# Reading a minibinder interface, one mutant at a time

The starting design is an 89-residue minibinder, modelled against a DUF424 family protein from a Thermoplasmata archaeon.

Target sequence, possibly one domain of the protein: MIYVKVHKRQGHICAAACDEELLGETLEEEPYCVTIKNEFFGGELVDDEDKATSALFQRSSSLNLFGERAVALAIEAGCIDPDNVVRIKGVPHAQMFAI

Starting binder: GKPIELDEHFIVMKKDSKAYVIEFPPGSDVKVEQDEDNPDVVEVKKKSVKEKKGERPIVEIRPLKPGRTKLTITVDGRSIDFYVIVFEN

Predicted complex (target, then binder):
Amino acid sequence: MIYVKVHKRQGHICAAACDEELLGETLEEEPYCVTIKNEFFGGELVDDEDKATSALFQRSSSLNLFGERAVALAIEAGCIDPDNVVRIKGVPHAQMFAI
Amino acid sequence: GKPIELDEHFIVMKKDSKAYVIEFPPGSDVKVEQDEDNPDVVEVKKKSVKEKKGERPIVEIRPLKPGRTKLTITVDGRSIDFYVIVFEN
């Protein structure tokens, strides 16, 4: 299961998604750490292979993704180049902007 | 270090990452301004690619060293601040 949240701003869609267990976690990696905050990522809980979410990713102006399952779905949807995945404390993270 | 809360305006990279690429609609007027306080964290290049509907602007953001910086990207007169974090390794 993954969390998916849609943010609509001035006609643009940003989709934020993270693996279920990552919501609210802080990933500590020197010299900085990052928090997967509920306010941005805490949306609807969907299946890891949800077709509606795959389609959402394809029409989004930006993506912000954390975790193996959320990132894998976006790669399978053709939205993320696997070479652009960054790992923070072992957790994959990927972003896309298509403005 | 201090936790950073990610949103749609944060870009996270590592020092050895490939350049992060942002593509804009063909015909867009794109300008990029870097933060004067931390100019050496990333290298920013503006390029374009020819397409059937005109030239597509591209902004490449290449990590140089660990740190935090801000980029202001103006698209057709509308500005967006992007916060960039570069991690060691």

The binder lays its N-terminal loop along target residues Tyr32 to Lys37. Its first two strands meet the target around His93, Gln95 and Phe97, while its last strand brings Phe87 against target Glu29, Tyr32 and Val34.

All structures and outcomes here are computed, not measured. Each mutant is compared with the working design, the best so far, and its replacements are carried forward only if it scores higher.

## The N-terminal loop and neighboring strands

What happens with L6V+Y20Q, in the binder's N-terminal loop and second strand?

Prediction: The modelled interaction gets stronger. Val6 keeps leucine's packing against target Val34 and Phe66, adds Phe41, and forms a backbone hydrogen bond with Thr35. Gln20 still rests on target Phe97, though without tyrosine's hydrogen bond to the Gln95 backbone. Nearby, binder Ile22 reaches target Ile99, and binder Glu23 pairs its backbone with target Phe97. Smaller side chains may let the backbones settle together, but neither replacement can take sole credit. Both enter the working design.

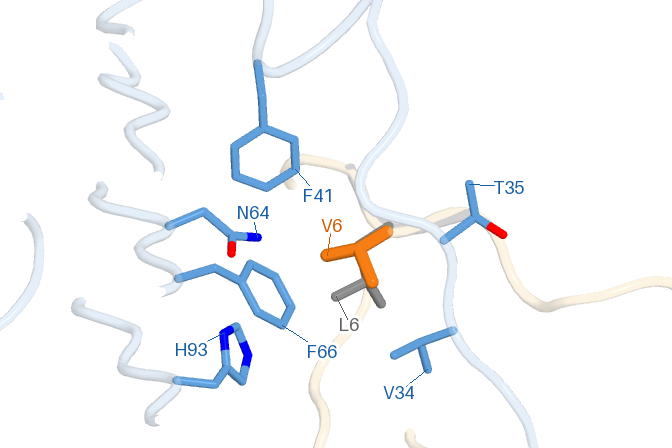
L6V near target Val34, Thr35, Phe41 and Phe66, with the old side chain gray, the new one orange and target residues blue. Each close-up shows one of several predicted models, with close polar atoms joined by dashes; a bond that most other predictions lack is treated as absent in the text.

How does I4L+I11V fare, changing the same loop and the first strand?

Prediction: It scores about level with the working design, which stays as it is. Leu4 preserves the packing on target Tyr32 and the backbone bonds to Cys33 and Thr35, and Val11 still meets target Phe97. These surfaces seem to tolerate modest changes in hydrophobic shape.

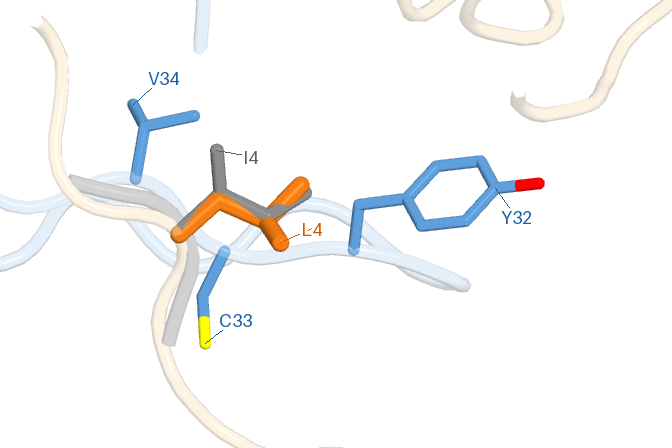
I4L beside target Tyr32, Cys33 and Val34.

What about E5D, which shortens an acidic side chain in the loop?

Prediction: This mutant scores above the working design and replaces it. Asp5 retains the salt bridge to target Lys37 while giving up glutamate's packing against it. Binder Ile4 loses its backbone bond to target Thr35, but binder Lys2 gains backbone bonds to target Pro31 and Cys33 and packs on Tyr32. The shorter acid may let the binder's tip lie closer to the target.

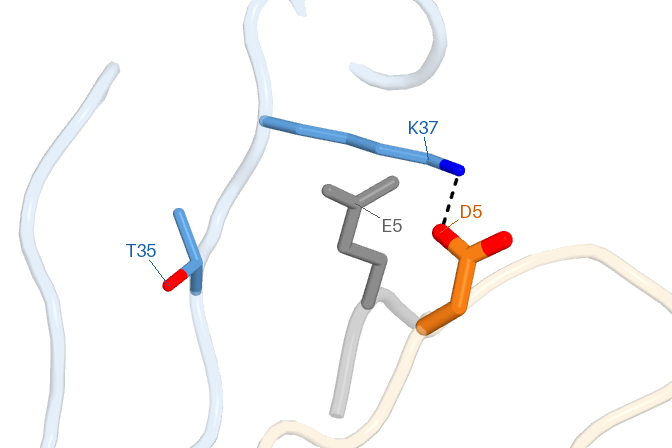
E5D with target Thr35 and Lys37.

## The first and last strands

What follows from I11T+V12W, side by side in the first strand?

Prediction: The modelled interaction gets much weaker, and no reliable pose emerges. Ile11 had packed on target Phe97, while Val12 touched target His93 and bonded to Gln95 through its backbone. Threonine brings polarity to a hydrophobic contact and tryptophan adds considerable bulk, so either could be responsible.

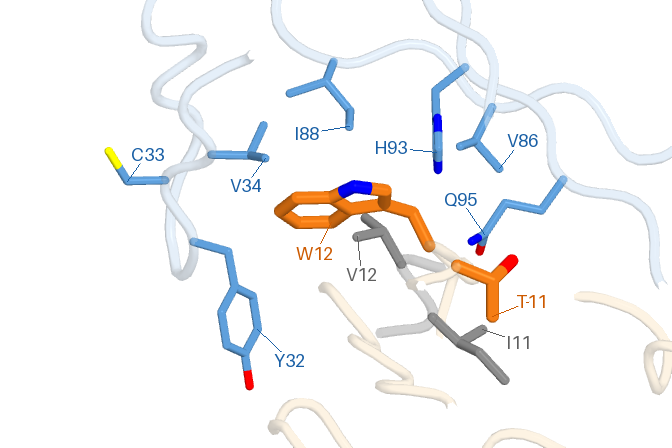
I11T+V12W near target Val34, Ile88, His93 and Gln95.

How does the binder respond to P25M+F87Y, in the loop after the second strand and in the last strand?

Prediction: It scores far below the working design, with no dependable placement on the target. Pro25 had rested on target Ile99, and Phe87 on target Glu29, Tyr32 and Val34. Removing proline could loosen the loop, or tyrosine's hydroxyl could fit poorly in a largely nonpolar site.

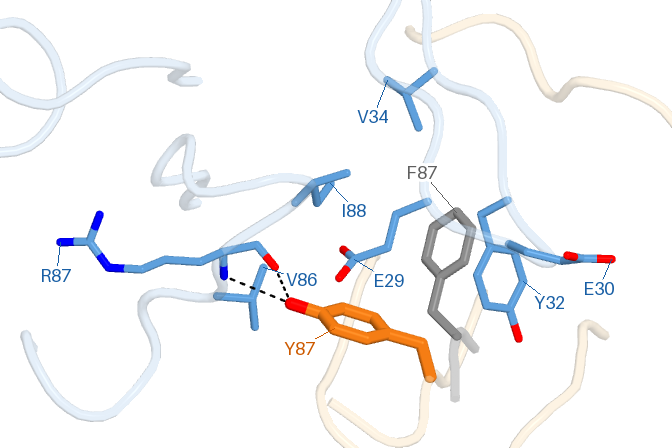
F87Y among target Glu29, Tyr32, Val34 and Ile88.

What does V12M+G27N do, changing the first strand and a later loop?

Prediction: A stronger modelled interaction results, and both replacements are kept. Met12 holds valine's contacts with target His93 and Gln95 and extends to Val34, Phe66 and Ile88, while binder Phe87 loses touch with target Val34. Position 27 has no consistent target contact before or after. Flexible methionine filling a hydrophobic recess is the likelier explanation, though it is not tested alone.

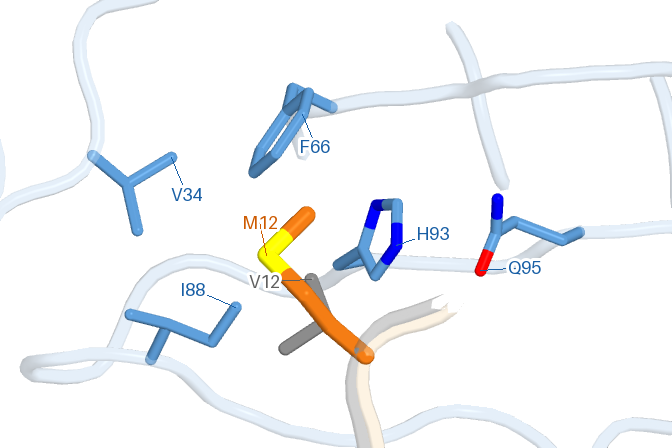
V12M among target Val34, Phe66, Ile88, His93 and Gln95.

## Charged and polar contacts around the interface

What if E8L puts a hydrophobic residue near the end of the N-terminal loop?

Prediction: The mutant scores below the working design. Leu8 packs on target Cys14 and Phe40 as glutamate did, and touches Arg9, but cannot form a salt bridge with it. Binder Asp7 also leaves target Phe40. Packing alone apparently does not make up for the charge pair.

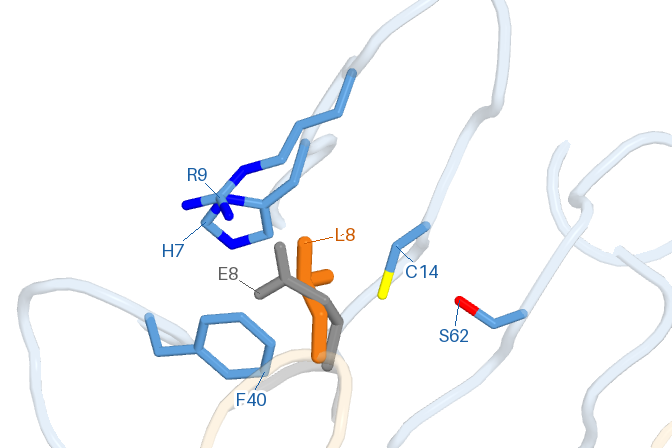
E8L near target Arg9, Cys14 and Phe40.

And F87Q, which puts an amide in the last strand?

Prediction: The modelled interaction weakens sharply. The phenylalanine ring had lain against target Glu29 and Tyr32, and with glutamine the model cannot place the binder confidently. This single replacement suggests that the broad, nonpolar ring is an important anchor.

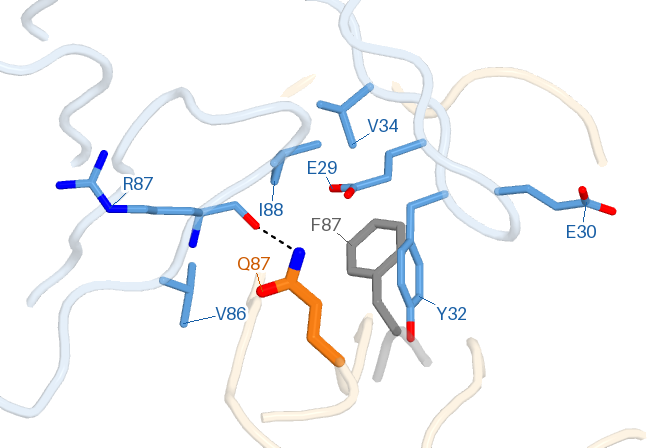
F87Q near target Glu29, Tyr32 and Ile88.

Where does K14L+A19D, in the first strand and the following loop, leave the design?

Prediction: It falls far below the working design, and its pose is uncertain. Lys14 had formed a salt bridge with target Glu29, packed on Val86 and donated a hydrogen bond to the Arg87 backbone. Leucine can offer neither polar interaction. Ala19 only grazed target Asn84, but the new aspartate could also contribute to the drop.

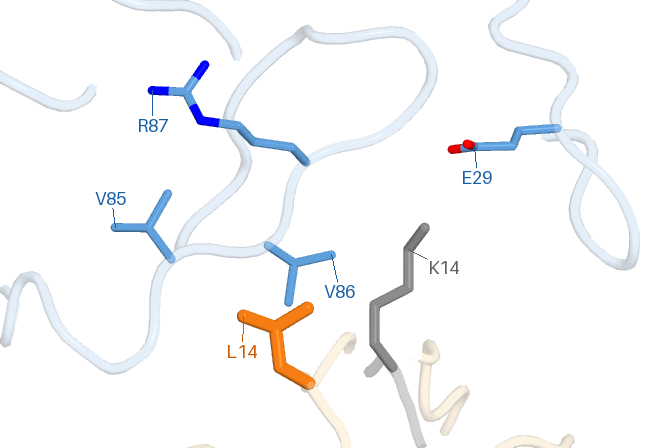
K14L beside target Glu29, Val86 and Arg87.

What comes of D7E+K14R, which preserves the charge at a loop position and a first-strand position?

Prediction: The modelled interaction gets stronger, and this becomes the working design. Arg14 repeats lysine's contacts with target Glu29, Val86 and Arg87. Glu7 keeps the backbone bond to target Asn64 but leaves Phe40, and binder Phe87 gains target Ile88. Arginine's broad charged group may bridge its partners more comfortably, although the contacts do not show which replacement helps.

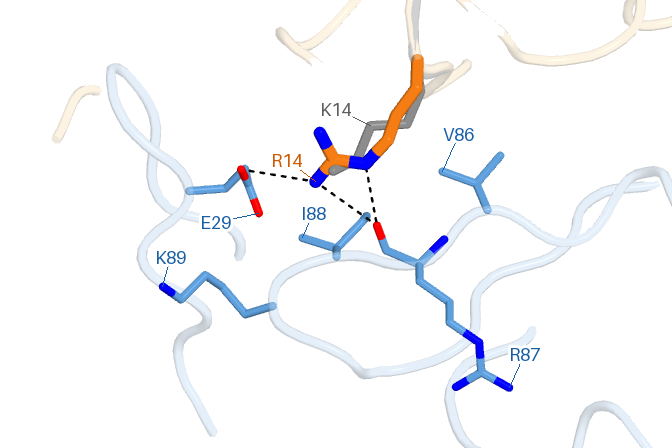
K14R with target Glu29, Val86, Arg87 and Ile88.

How about P3V+F87E, at opposite ends of the binder chain?

Prediction: This pair scores far below the working design. Val3 only brushes target Cys33 and Thr35, where proline packed on Cys33. Glu87 still touches target Tyr32 but loses Ile88 and puts a negative charge beside Glu29. Binder Gly1, Met12 and Arg14 shed contacts too. Repulsion and the missing ring are plausible causes, in keeping with F87Q.

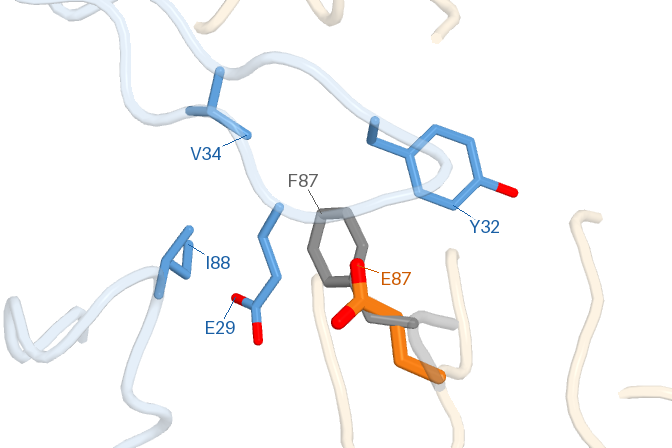
F87E near target Glu29, Tyr32, Val34 and Ile88.

## The target's C-terminal stretch and the binder's loops

What is the effect of E8D+F82I, in the N-terminal loop and last strand?

Prediction: The modelled interaction gets weaker. Asp8 loses glutamate's salt bridge to target Arg9 and its contacts with Cys14 and Ser62, merely skimming Gln95. Ile82 no longer meets target Phe97. Binder Val6 picks up contacts as Glu7 and Met12 lose some. Both new side chains may simply be too short.

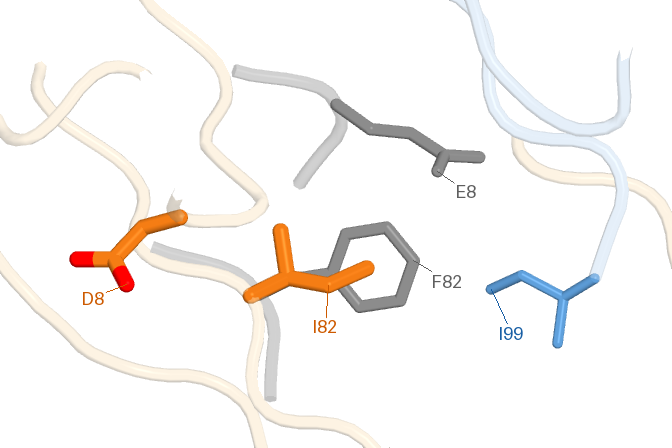
E8D+F82I with target Ile99, the old binder laid onto the new pose.

What happens when Q20E turns a second-strand amide into an acid?

Prediction: The score drops far below the working design's. By this stage, Gln20 donates a hydrogen bond to the target Gln95 backbone and packs on Phe97. Glu20 does neither, only packing on Gln95, and binder Phe10 loses its backbone bond to that residue. Charged glutamate cannot donate a hydrogen bond and is costly to shield from water, which probably outweighs the packing gained by binder Ile11 and Phe82.

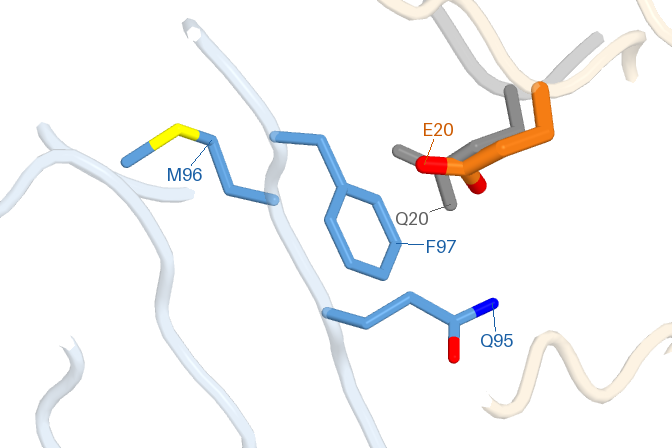
Q20E beside target Gln95, Met96 and Phe97.

How does I4M+A19G, changing two separate loops, compare?

Prediction: The modelled interaction becomes much weaker. Met4 keeps isoleucine's contacts with target Tyr32 and Cys33 and adds a backbone bond to Thr35. Gly19, like alanine, hardly touches target Asn84. Binder Asp5 and Val6 gain contacts, while Gly1 loses its bond to target Glu28. These changes do not explain so large a drop, though added flexibility might.

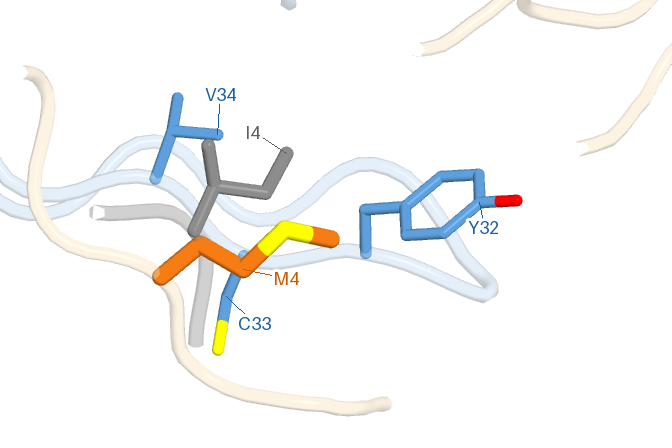
I4M alongside target Tyr32, Cys33 and Val34.

What does F24H do just beyond the second strand?

Prediction: It scores below the working design. His24 trades packing on target Ile99 for a hydrogen bond to its backbone. Binder Phe82 gains contact with Ile99, but Pro25 loses it, and binder Phe87 leaves target Ile88. Nonpolar cover seems to be worth more here than the new bond.

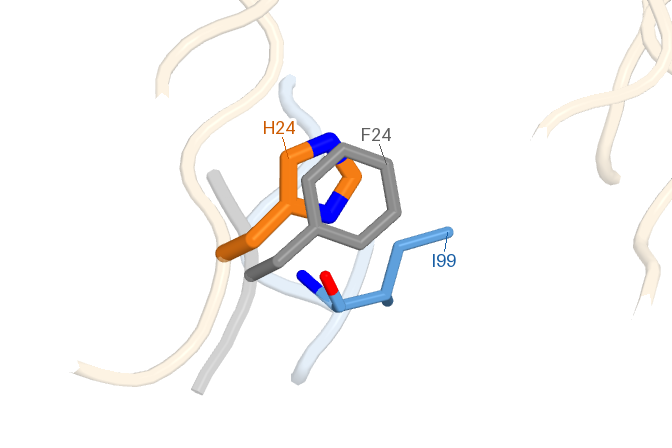
F24H next to target Ile99.

What about E23P+F82M, in the second and last strands?

Prediction: A much weaker modelled interaction follows. Met82 still packs on target Phe97, but Pro23 loses glutamate's backbone bonds to target Phe97 and Ile99. The N-terminal loop also rearranges, and binder Glu8 loses its salt bridge to target Arg9. Proline lacks a backbone NH, so broken strand pairing is the likely cause, although the replacements are not tested separately.

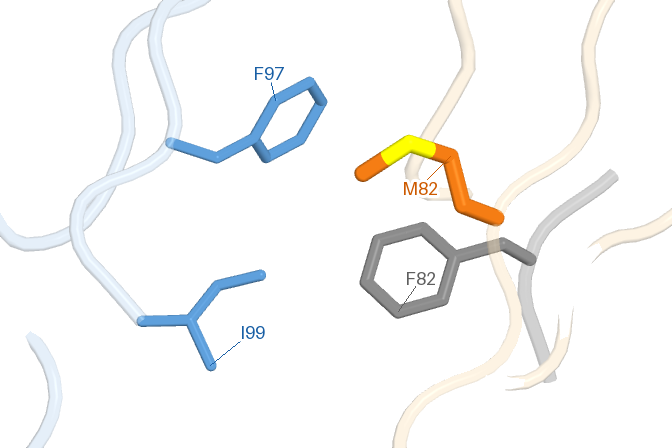
F82M near target Phe97 and Ile99.

How does a positive charge fare in the second strand, with Q20K?

Prediction: The mutant scores below the working design. Lys20 loses glutamine's bond to the target Gln95 backbone and its packing on Phe97, making only glancing contact with Asn84 and Gln95. Binder Gly1 also releases target Glu28. Taken with Q20E, this suggests that the site prefers a neutral hydrogen-bond donor to either charge.

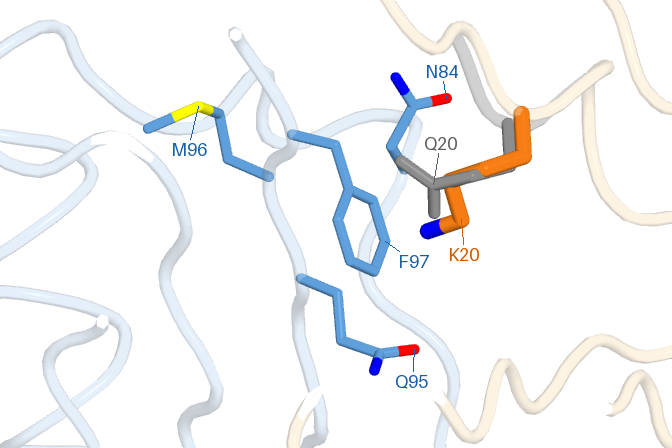
Q20K near target Asn84, Gln95 and Phe97.

What results from D5W+R68V, in the N-terminal loop and sixth strand?

Prediction: It lands far below the working design, without a trustworthy pose. Tryptophan removes the charge that paired Asp5 with target Lys37 and adds bulk. Arg68 had only fleeting contact with target Tyr32, so position 5 is the more obvious suspect, but valine's share is unknown.

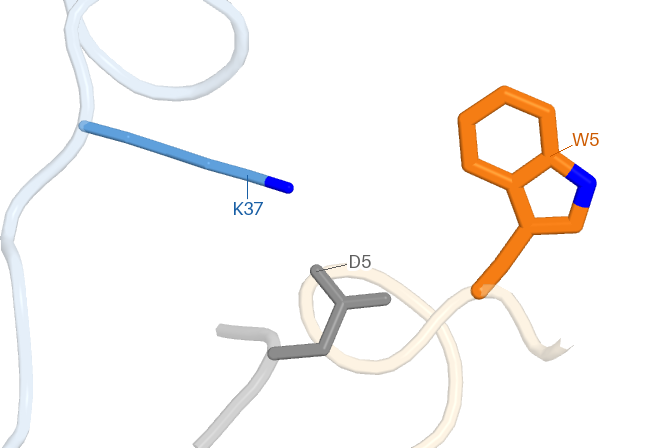
D5W near target Lys37, with the mutant laid onto the earlier design's pose.

What changes with A19K+I22V, just before and within the second strand?

Prediction: The score is essentially unchanged, so the working design stands. Lys19 remains at the fringe of target Asn84, and Val22 preserves isoleucine's packing on target Phe97 and Ile99. Binder Gly1 loses its bond to target Glu28 with little apparent cost.

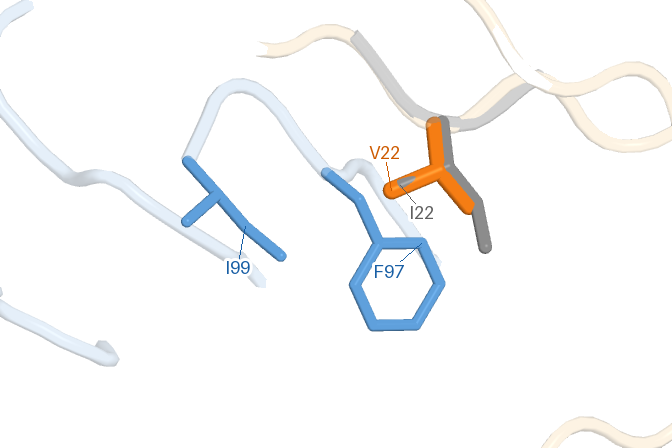
I22V against target Phe97 and Ile99.

## What the target wants from a binder

The best design overall carries E5D+L6V+D7E+V12M+K14R+Y20Q+G27N. It scores far above the starting design, and its interface is predicted with confidence.

Final binder: GKPIDVEEHFIMMRKDSKAQVIEFPPNSDVKVEQDEDNPDVVEVKKKSVKEKKGERPIVEIRPLKPGRTKLTITVDGRSIDFYVIVFEN

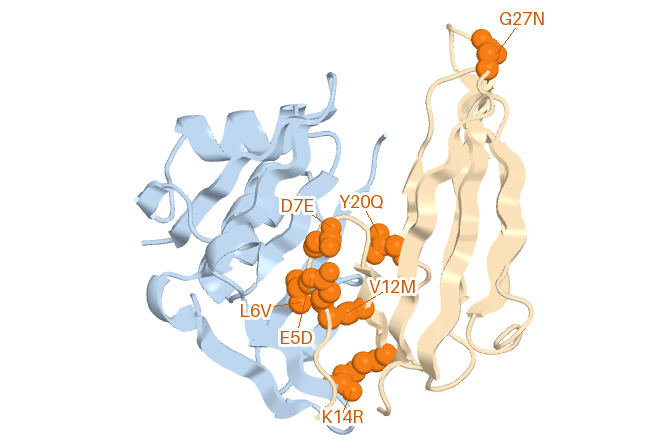
The whole final complex, with the target pale blue, the binder pale orange and side chains that differ from the start as orange spheres.

The predictions favor backbone pairing in two places: binder positions 2 and 4 against target Pro31 and Cys33, and binder position 23 against target Phe97 and Ile99. Nonpolar side chains support this frame. Binder Phe87 rests on target Tyr32 and Ile88, Met12 reaches target Val34, Ile88 and His93, and a compact Val6 meets target Phe41. Binder positions 11, 22, 24, 25 and 82 cover target Phe97 and Ile99, with valine apparently tolerated at 11 and 22.

At the polar sites, the models favor a short acid at binder position 5 for target Lys37, glutamate at 8 for target Arg9, and a long positive side chain at 14 for target Glu29. Neutral glutamine at binder position 20 suits the target Gln95 backbone.

The clearest things to avoid in these predictions are a charge at binder position 20, a polar residue in place of Phe87 or Phe24, and a hydrophobic one in place of Glu8. Tryptophan at 5 or 12, leucine at 14 and proline at 23 also look risky, though each is seen only alongside another replacement.